A tryptophan on a surface loop marked the site on the ribosomal silencing factor RsfS from Spirochaetota where this nanobody was modelled. Nearby lay hydrophobic strands, a helix bearing aromatic side chains and a highly charged loop. All structures and binding effects here were computed, not observed.

The target sequence: MEKTVSLRDAAVQLGKLVQDHKGVDVVVLDVTGRNSWADYFVIATVTSGAHSRGLQKNIYEQLKALDLEIHPARRKLPDGDEWTLIDLGPVIVHLMTPMARGFYDLEKLWFGAPNLLAE

The starting nanobody, numbered sequentially along its chain: QVQLQESGGGLVQPGGSLRLSCAASGSILDVIISGWYRQAPGKQREPVAISMGPDKTNYAEPVKGRFTISRDNAQNKVYLQMNSLKPEDTAVYYCWLLREDDEAASWGQGTQVTVSS

This is the structural model for those sequences.
Amino acid sequence: MEKTVSLRDAAVQLGKLVQDHKGVDVVVLDVTGRNSWADYFVIATVTSGAHSRGLQKNIYEQLKALDLEIHPARRKLPDGDEWTLIDLGPVIVHLMTPMARGFYDLEKLWFGAPNLLAE
Amino acid sequence: QVQLQESGGGLVQPGGSLRLSCAASGSILDVIISGWYRQAPGKQREPVAISMGPDKTNYAEPVKGRFTISRDNAQNKVYLQMNSLKPEDTAVYYCWLLREDDEAASWGQGTQVTVSS
Repeated sequence: MEKTVSLRDAAVQLGKLVQDHKGVDVVVLDVTGRNSWADYFVIATVTSGAHSRGLQKNIYEQLKALDLEIHPARRKLPDGDEWTLIDLGPVIVHLMTPMARGFYDLEKLWFGAPNLLAE
Repeated sequence: QVQLQESGGGLVQPGGSLRLSCAASGSILDVIISGWYRQAPGKQREPVAISMGPDKTNYAEPVKGRFTISRDNAQNKVYLQMNSLKPEDTAVYYCWLLREDDEAASWGQGTQVTVSS
């Protein structure tokens, strides 16, 4: 049995992992065919800096199992309280406070993209 | 945090073009995300464009194909090229960016764009 986790399945599993660790309003947006540089966005609301750091640790511990890695050209971001971005190449993770998520409203830029966790 | 100042707004006829500039008070080499918002009178603010690097850009549907976000690291500027302007593009436009080491995004004070005959 080969390690054949599709990119789509990896993104969904990350979204579920974030939900399991109390990420709020988690979405996994399928943006394939809507741009040329990313395939999936995992977006979630966090309640504190400590919550965000805990989620980041859980995500990093799962990267090998999901056949993902931090993009080679980007260092791990400092832990900002408002908005954390994790660049996994074709999968991008955004962890935001409620205020930042409402203010930036990134999801409108991807209008019409399917949410794979709504299914 | 870096300070941002927008310029390049003004009055333009429909079909015209404007290039908005967002000057940063320091280096933007460590910017990981930048973008533009707009807010029309009596409406909620909305995102217009976002960039996470060269070729990592996206746009709101009403402006796709007409607007282009870019940046000039040597001059510490982010730009929004706006072509084929329409009256519904009338708004105050704000730039913003998030640097690698910052805890929160920096925002400009906005520049007015008015598209009218």

That loop tryptophan, the target's Trp37, lay against the binder's CDR2. The target's Trp83 met CDR1 and CDR3, while its Phe103 and Tyr104 rested mainly on the framework. Each variant was compared with the template, the best design up to that point.

K56Y replaced a CDR2 lysine that packed on the target's Trp37 and formed a salt bridge with its Asp87. The variant seemed, by prediction, to bind less strongly than the template. It could not be placed confidently, so losing the charge pair was only a plausible explanation.

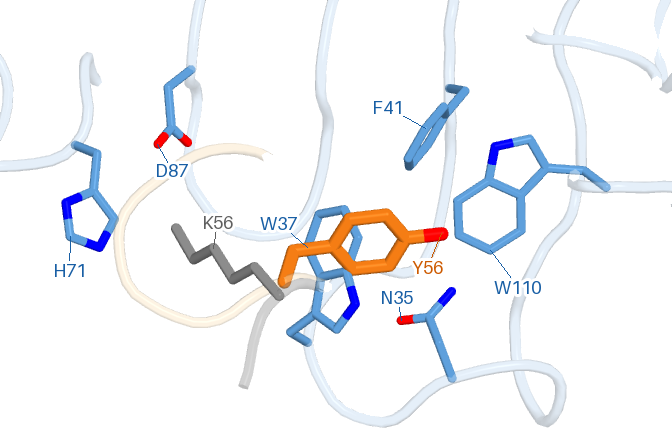
K56Y laid onto the earlier pose near the target's Trp37 and Asp87, with the old side chain gray, the new one orange and target residues blue. The close-ups each come from a single predicted structure, whose polar contacts are dashed; the discussion ignores those that don't recur across predictions.

M52W changed a CDR2 methionine lying against the target's Trp37, Phe41 and Leu85. Predicted affinity rose, and this became the template. The indole touched Trp37, Trp83, Leu85, His94 and Leu106, probably filling this largely hydrophobic surface more completely. CDR1 also rearranged, gaining backbone hydrogen bonds to the target's Arg75.

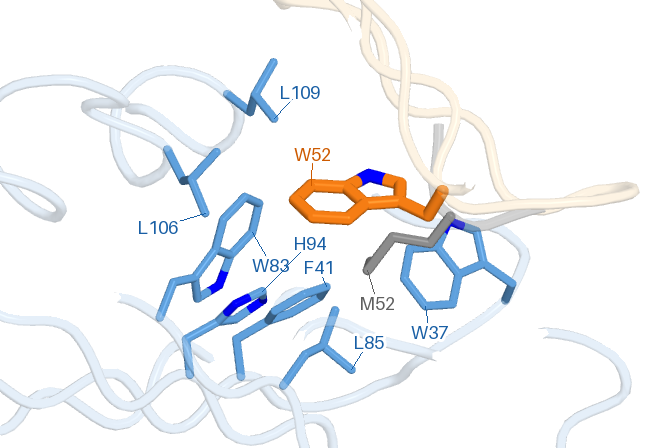
M52W among the target's Trp37, Phe41, Trp83, Leu85, His94 and Leu106.

D30P/N58S altered a CDR1 aspartate with no steady contact and a CDR2 asparagine that hydrogen-bonded to the target's Trp37 and packed on Trp37 and Trp110. The computed effect was to improve binding, and both mutations were kept. Pro30 made no steady contact either, but Ser58 hydrogen-bonded to the target's Asn35 and Trp37, and the binder's Thr57 gained a backbone bond to Trp37. A smaller side chain may have let CDR2 settle closer, though the proline could also have contributed.

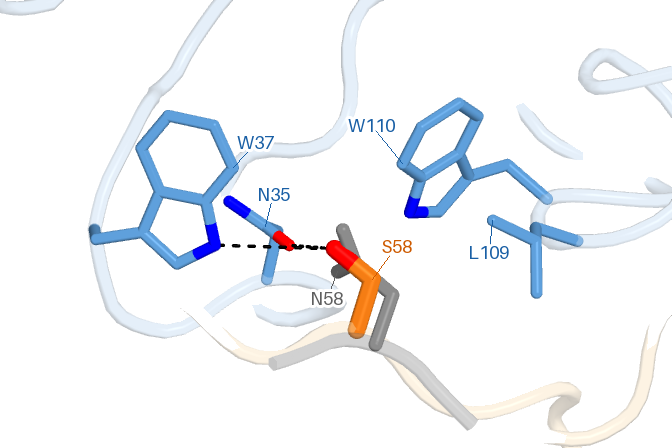
N58S beside the target's Asn35, Trp37 and Trp110.

K56Y/A105P combined the tyrosine at the salt-bridging position with a change to a CDR3 alanine that touched the target's Tyr104. Modelled affinity decreased. Tyr56 still packed on the target's Trp37, and Pro105 on Tyr104, but the bridge to Asp87 was gone, as was the Ser58 bond to Trp37. Either mutation might have been responsible.

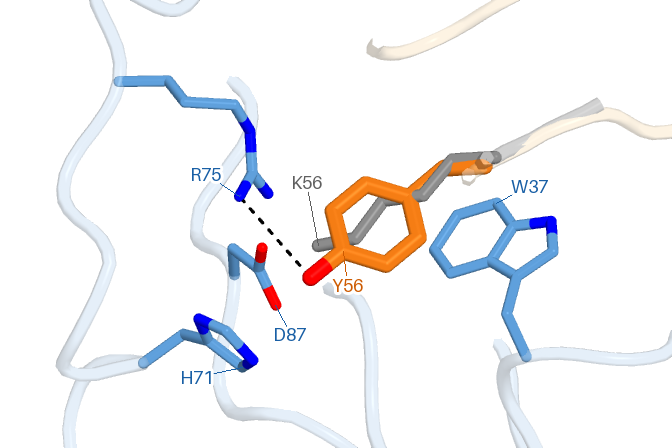
K56Y near the target's Trp37 and Asp87.

K56Y was then made alone on this template, again replacing the partner of the target's Trp37 and Asp87. It was predicted to bind less strongly. The ring retained the Trp37 contact, but the salt bridge and neighboring hydrogen bonds from the binder's Thr57 and Ser58 disappeared. Aromatic packing apparently could not stand in for the charge.

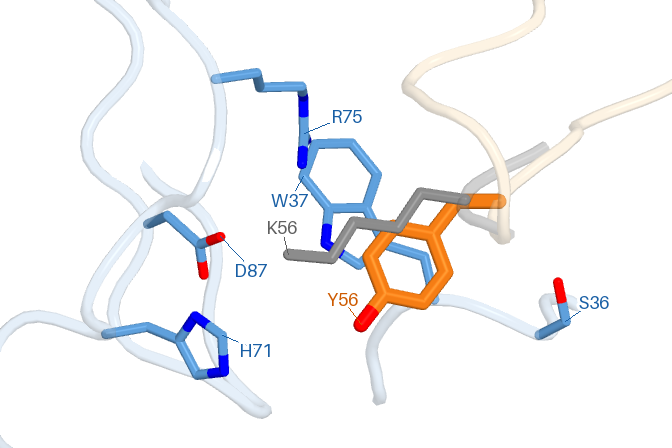
K56Y with the target's Trp37, Arg75 and Asp87.

L98Y enlarged a CDR3 leucine resting on the target's Pro78. Computed affinity showed no real change, and the leucine stayed. Tyr98 reached the target's Trp83 as well as Pro78, while the binder's Ile32 moved from Pro78 to Arg75, perhaps trading one contact for another.

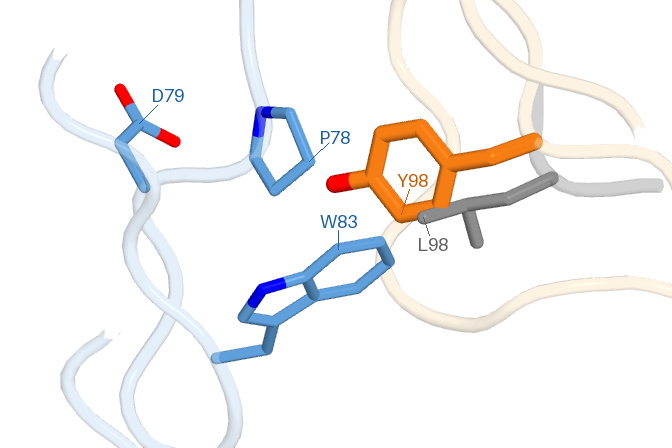
L98Y next to the target's Pro78 and Trp83.

A105P, by itself, replaced the alanine against the target's Tyr104. In the model, it reduced binding. Proline kept that contact, but the binder's Trp96 left Tyr104 and its Ile32 left the target's Pro78. The more constrained backbone may have shifted the surrounding packing in this setting.

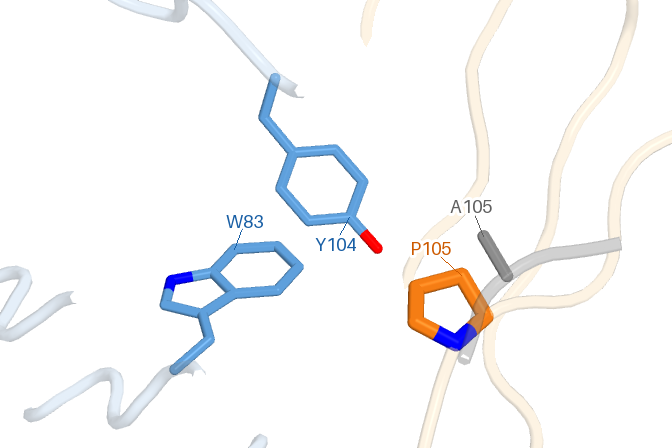
A105P near the target's Trp83 and Tyr104.

D102N/A105P paired that substitution beside Tyr104 with neutralizing a CDR3 aspartate that had no steady partner. Predicted affinity increased, and the pair entered the template. Asn102 hydrogen-bonded to the target's Asp79, Pro105 touched both Phe103 and Tyr104, and the binder's Glu100 gained a backbone bond to the target's Lys76. Since proline alone had been unfavorable, the gain seemed to need Asn102, whose amide could approach a carboxylate that aspartate would repel. Whether proline helped alongside it remained untested.

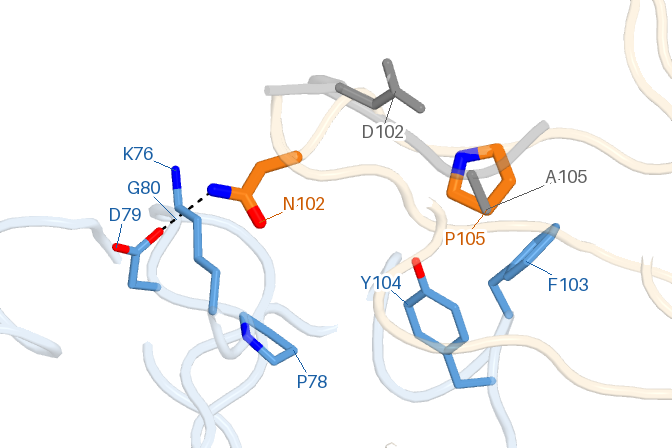
D102N/A105P with the target's Lys76, Asp79, Phe103 and Tyr104.

I33M/E100D changed a CDR1 isoleucine on the target's Pro78 and Trp83, along with the CDR3 glutamate holding Lys76. The variant was expected to bind far less strongly. Met33 touched Trp83 and Leu85 but left Pro78, Asp100 had no steady partner, and the binder's Trp52 lost the target's Trp83 and Leu106. Both a loosened grip on the charged loop and disturbed central packing could have mattered.

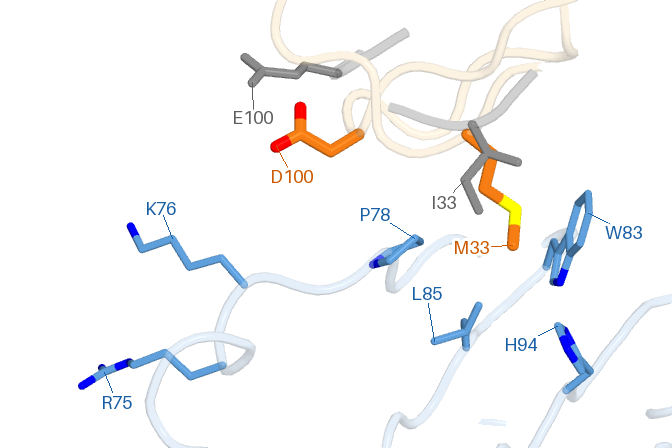
I33M/E100D near the target's Lys76, Pro78, Trp83 and Leu85.

Y59K/L98D put charges in place of a CDR2 tyrosine that grazed the target's Leu109 and the leucine now lying on Pro78 and Trp83. The model showed a loss of affinity. Lys59 remained peripheral, and Asp98 made no steady contact. A carboxylate would suit that nonpolar patch poorly, although the two mutations were not separated.

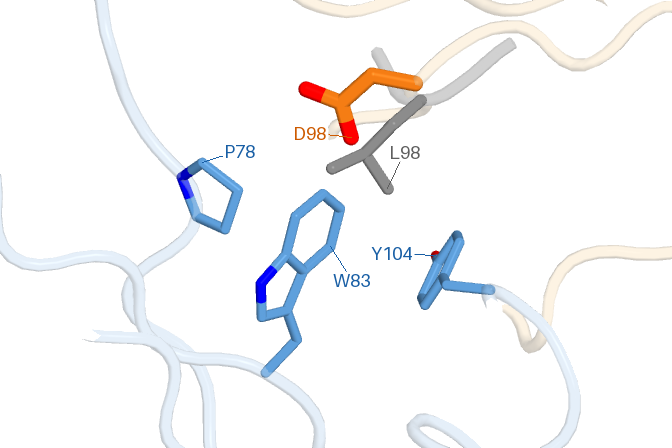
L98D by the target's Pro78 and Trp83.

W52F/S58N shrank the central aromatic, which by then also reached the target's Phe41 and Trp110, and restored asparagine where serine bonded to Asn35 and Trp37. Together they sharply reduced predicted binding. Phe52 no longer reached the target's Phe41, Leu106 or Trp110, and Asn58 bonded to the Leu109 backbone in place of serine's partners. The binder's Tyr37 also came off the target's Tyr104, suggesting a wider shift that could not be assigned to either mutation.

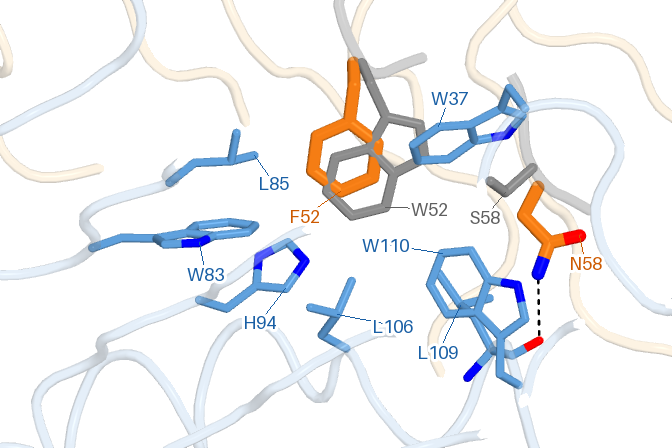
W52F/S58N among the target's Trp37, Trp83, Leu106, Leu109 and Trp110.

W52A cut the same broadly packed tryptophan back to a methyl group. Computed affinity fell steeply. Of the former partners, only the target's Trp37 remained, and a new backbone bond to its Arg74 did not compensate. This single mutation supported the idea that bulk at position 52 anchored the interface.

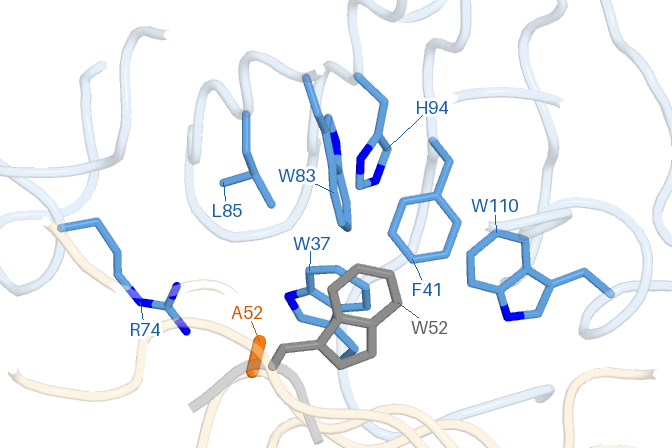
W52A with the target's Trp37, Phe41, Arg74, Trp83 and Leu85.

L98T/N102W replaced the leucine on the target's Pro78 and Trp83 and the asparagine bonded to its Asp79. Binding appeared weaker in the prediction. Thr98 kept only Trp83, while Trp102 gave up the hydrogen bond and merely brushed the target's Glu82 and Tyr104. Both changes plausibly loosened CDR3 from the charged loop.

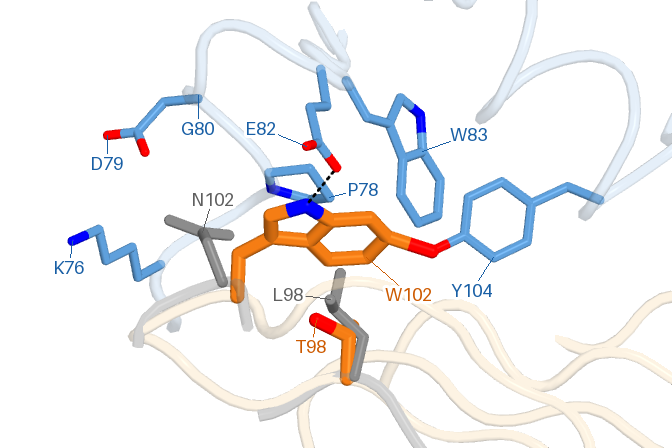
L98T/N102W near the target's Pro78, Asp79, Glu82 and Trp83.

I33D/Y59H changed the isoleucine against the target's Pro78 and Trp83 and the tyrosine at the edge of Leu109. The loss of predicted affinity was large, and no reliable binding geometry emerged. Pressing a charge against proline and indole rings would be costly, but the histidine could not be excluded as a cause.

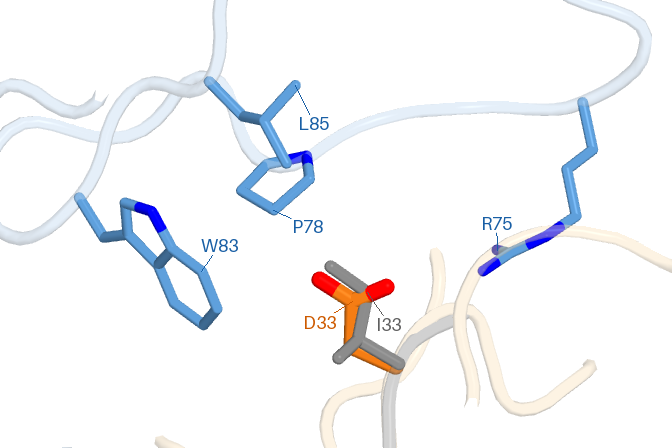
I33D laid onto the earlier pose beside the target's Pro78 and Trp83.

Y59L/S106T altered two marginal positions, the tyrosine near the target's Leu109 and a CDR3 serine just brushing Phe103. The modelled effect was a large reduction in binding. Leu59 still only grazed Leu109, Thr106 had no steady contact, and the binder's Trp52 lost the target's Phe41 and Trp110. The mutated residues' own contacts did not explain so large a drop.

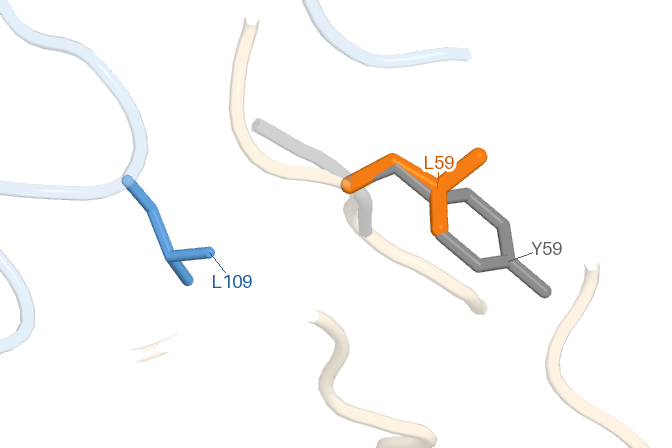
Y59L beside the target's Leu109.

K56Q put a neutral amide in place of the lysine on the target's Trp37 and Asp87. Predicted affinity decreased. Gln56 kept Trp37 and hydrogen-bonded to the target's Arg75, and a close approach between Arg75 and the binder's like-charged Arg71 disappeared. Those apparent benefits seemingly fell short of the lost salt bridge.

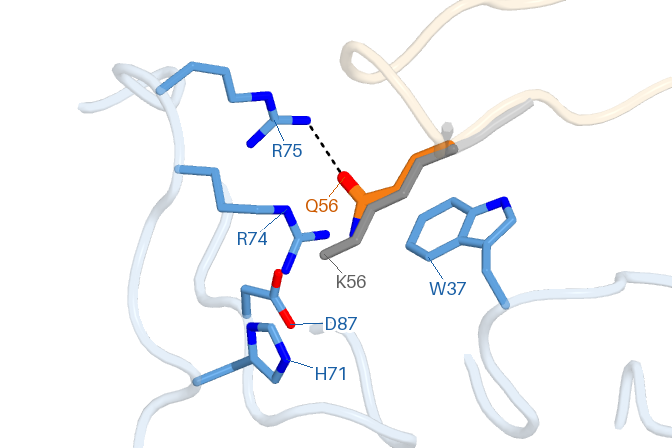
Target residues Trp37, Arg75 and Asp87 around K56Q.

K56I/E100K made that lysine hydrophobic and reversed the charge of the glutamate on the target's Lys76. The variant was computed to bind much less strongly. Ile56 touched Trp37 without pairing with Asp87, Lys100 had no steady contact, and the binder's Ser58 lost its hydrogen bonds. Repulsion from Lys76 may have compounded the missing bridge.

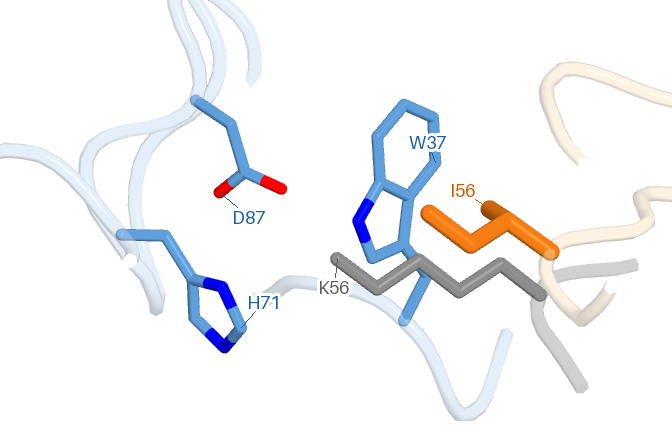
K56I near the target's Trp37 and Asp87.

The best design overall was the template reached with D102N/A105P, which also carried M52W and D30P/N58S. It had a confidently modelled interface and was predicted to bind far better than the starting nanobody.

Its sequence: QVQLQESGGGLVQPGGSLRLSCAASGSILPVIISGWYRQAPGKQREPVAISWGPDKTSYAEPVKGRFTISRDNAQNKVYLQMNSLKPEDTAVYYCWLLREDNEAPSWGQGTQVTVSS

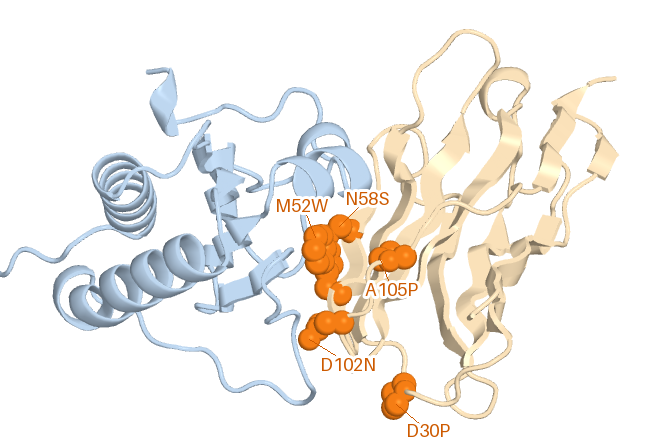
The final complex, with the target pale blue, the binder pale orange and side chains that differ from the start as orange spheres.

Above all, the predictions favored a large aromatic at binder position 52, spanning the target's surface from Trp37 to Trp83 and Leu106. They also favored lysine at 56, packing on Trp37 while pairing with Asp87; every neutral replacement tried fared worse. The target's Pro78 and Trp83 suited hydrophobic partners, isoleucine at 33 and leucine or tyrosine at 98. The binder's Tyr37, Trp96, Pro105 and Trp107 covered the target's Phe103 and Tyr104, although proline was favored only in company with Asn102.

At the rim, the preferred design offered polar partners: Ser58 for the target's Asn35 and Trp37, Glu100 for Lys76 and Asn102 for Asp79, each supported only by combined mutations. The predictions argued against shrinking position 52 or removing the charge at 56 and, less directly, against carboxylates at 33 or 98. Even the binder's peripheral Tyr59 seemed best left alone, since every variant that changed it was predicted to bind more weakly, though always with another mutation present.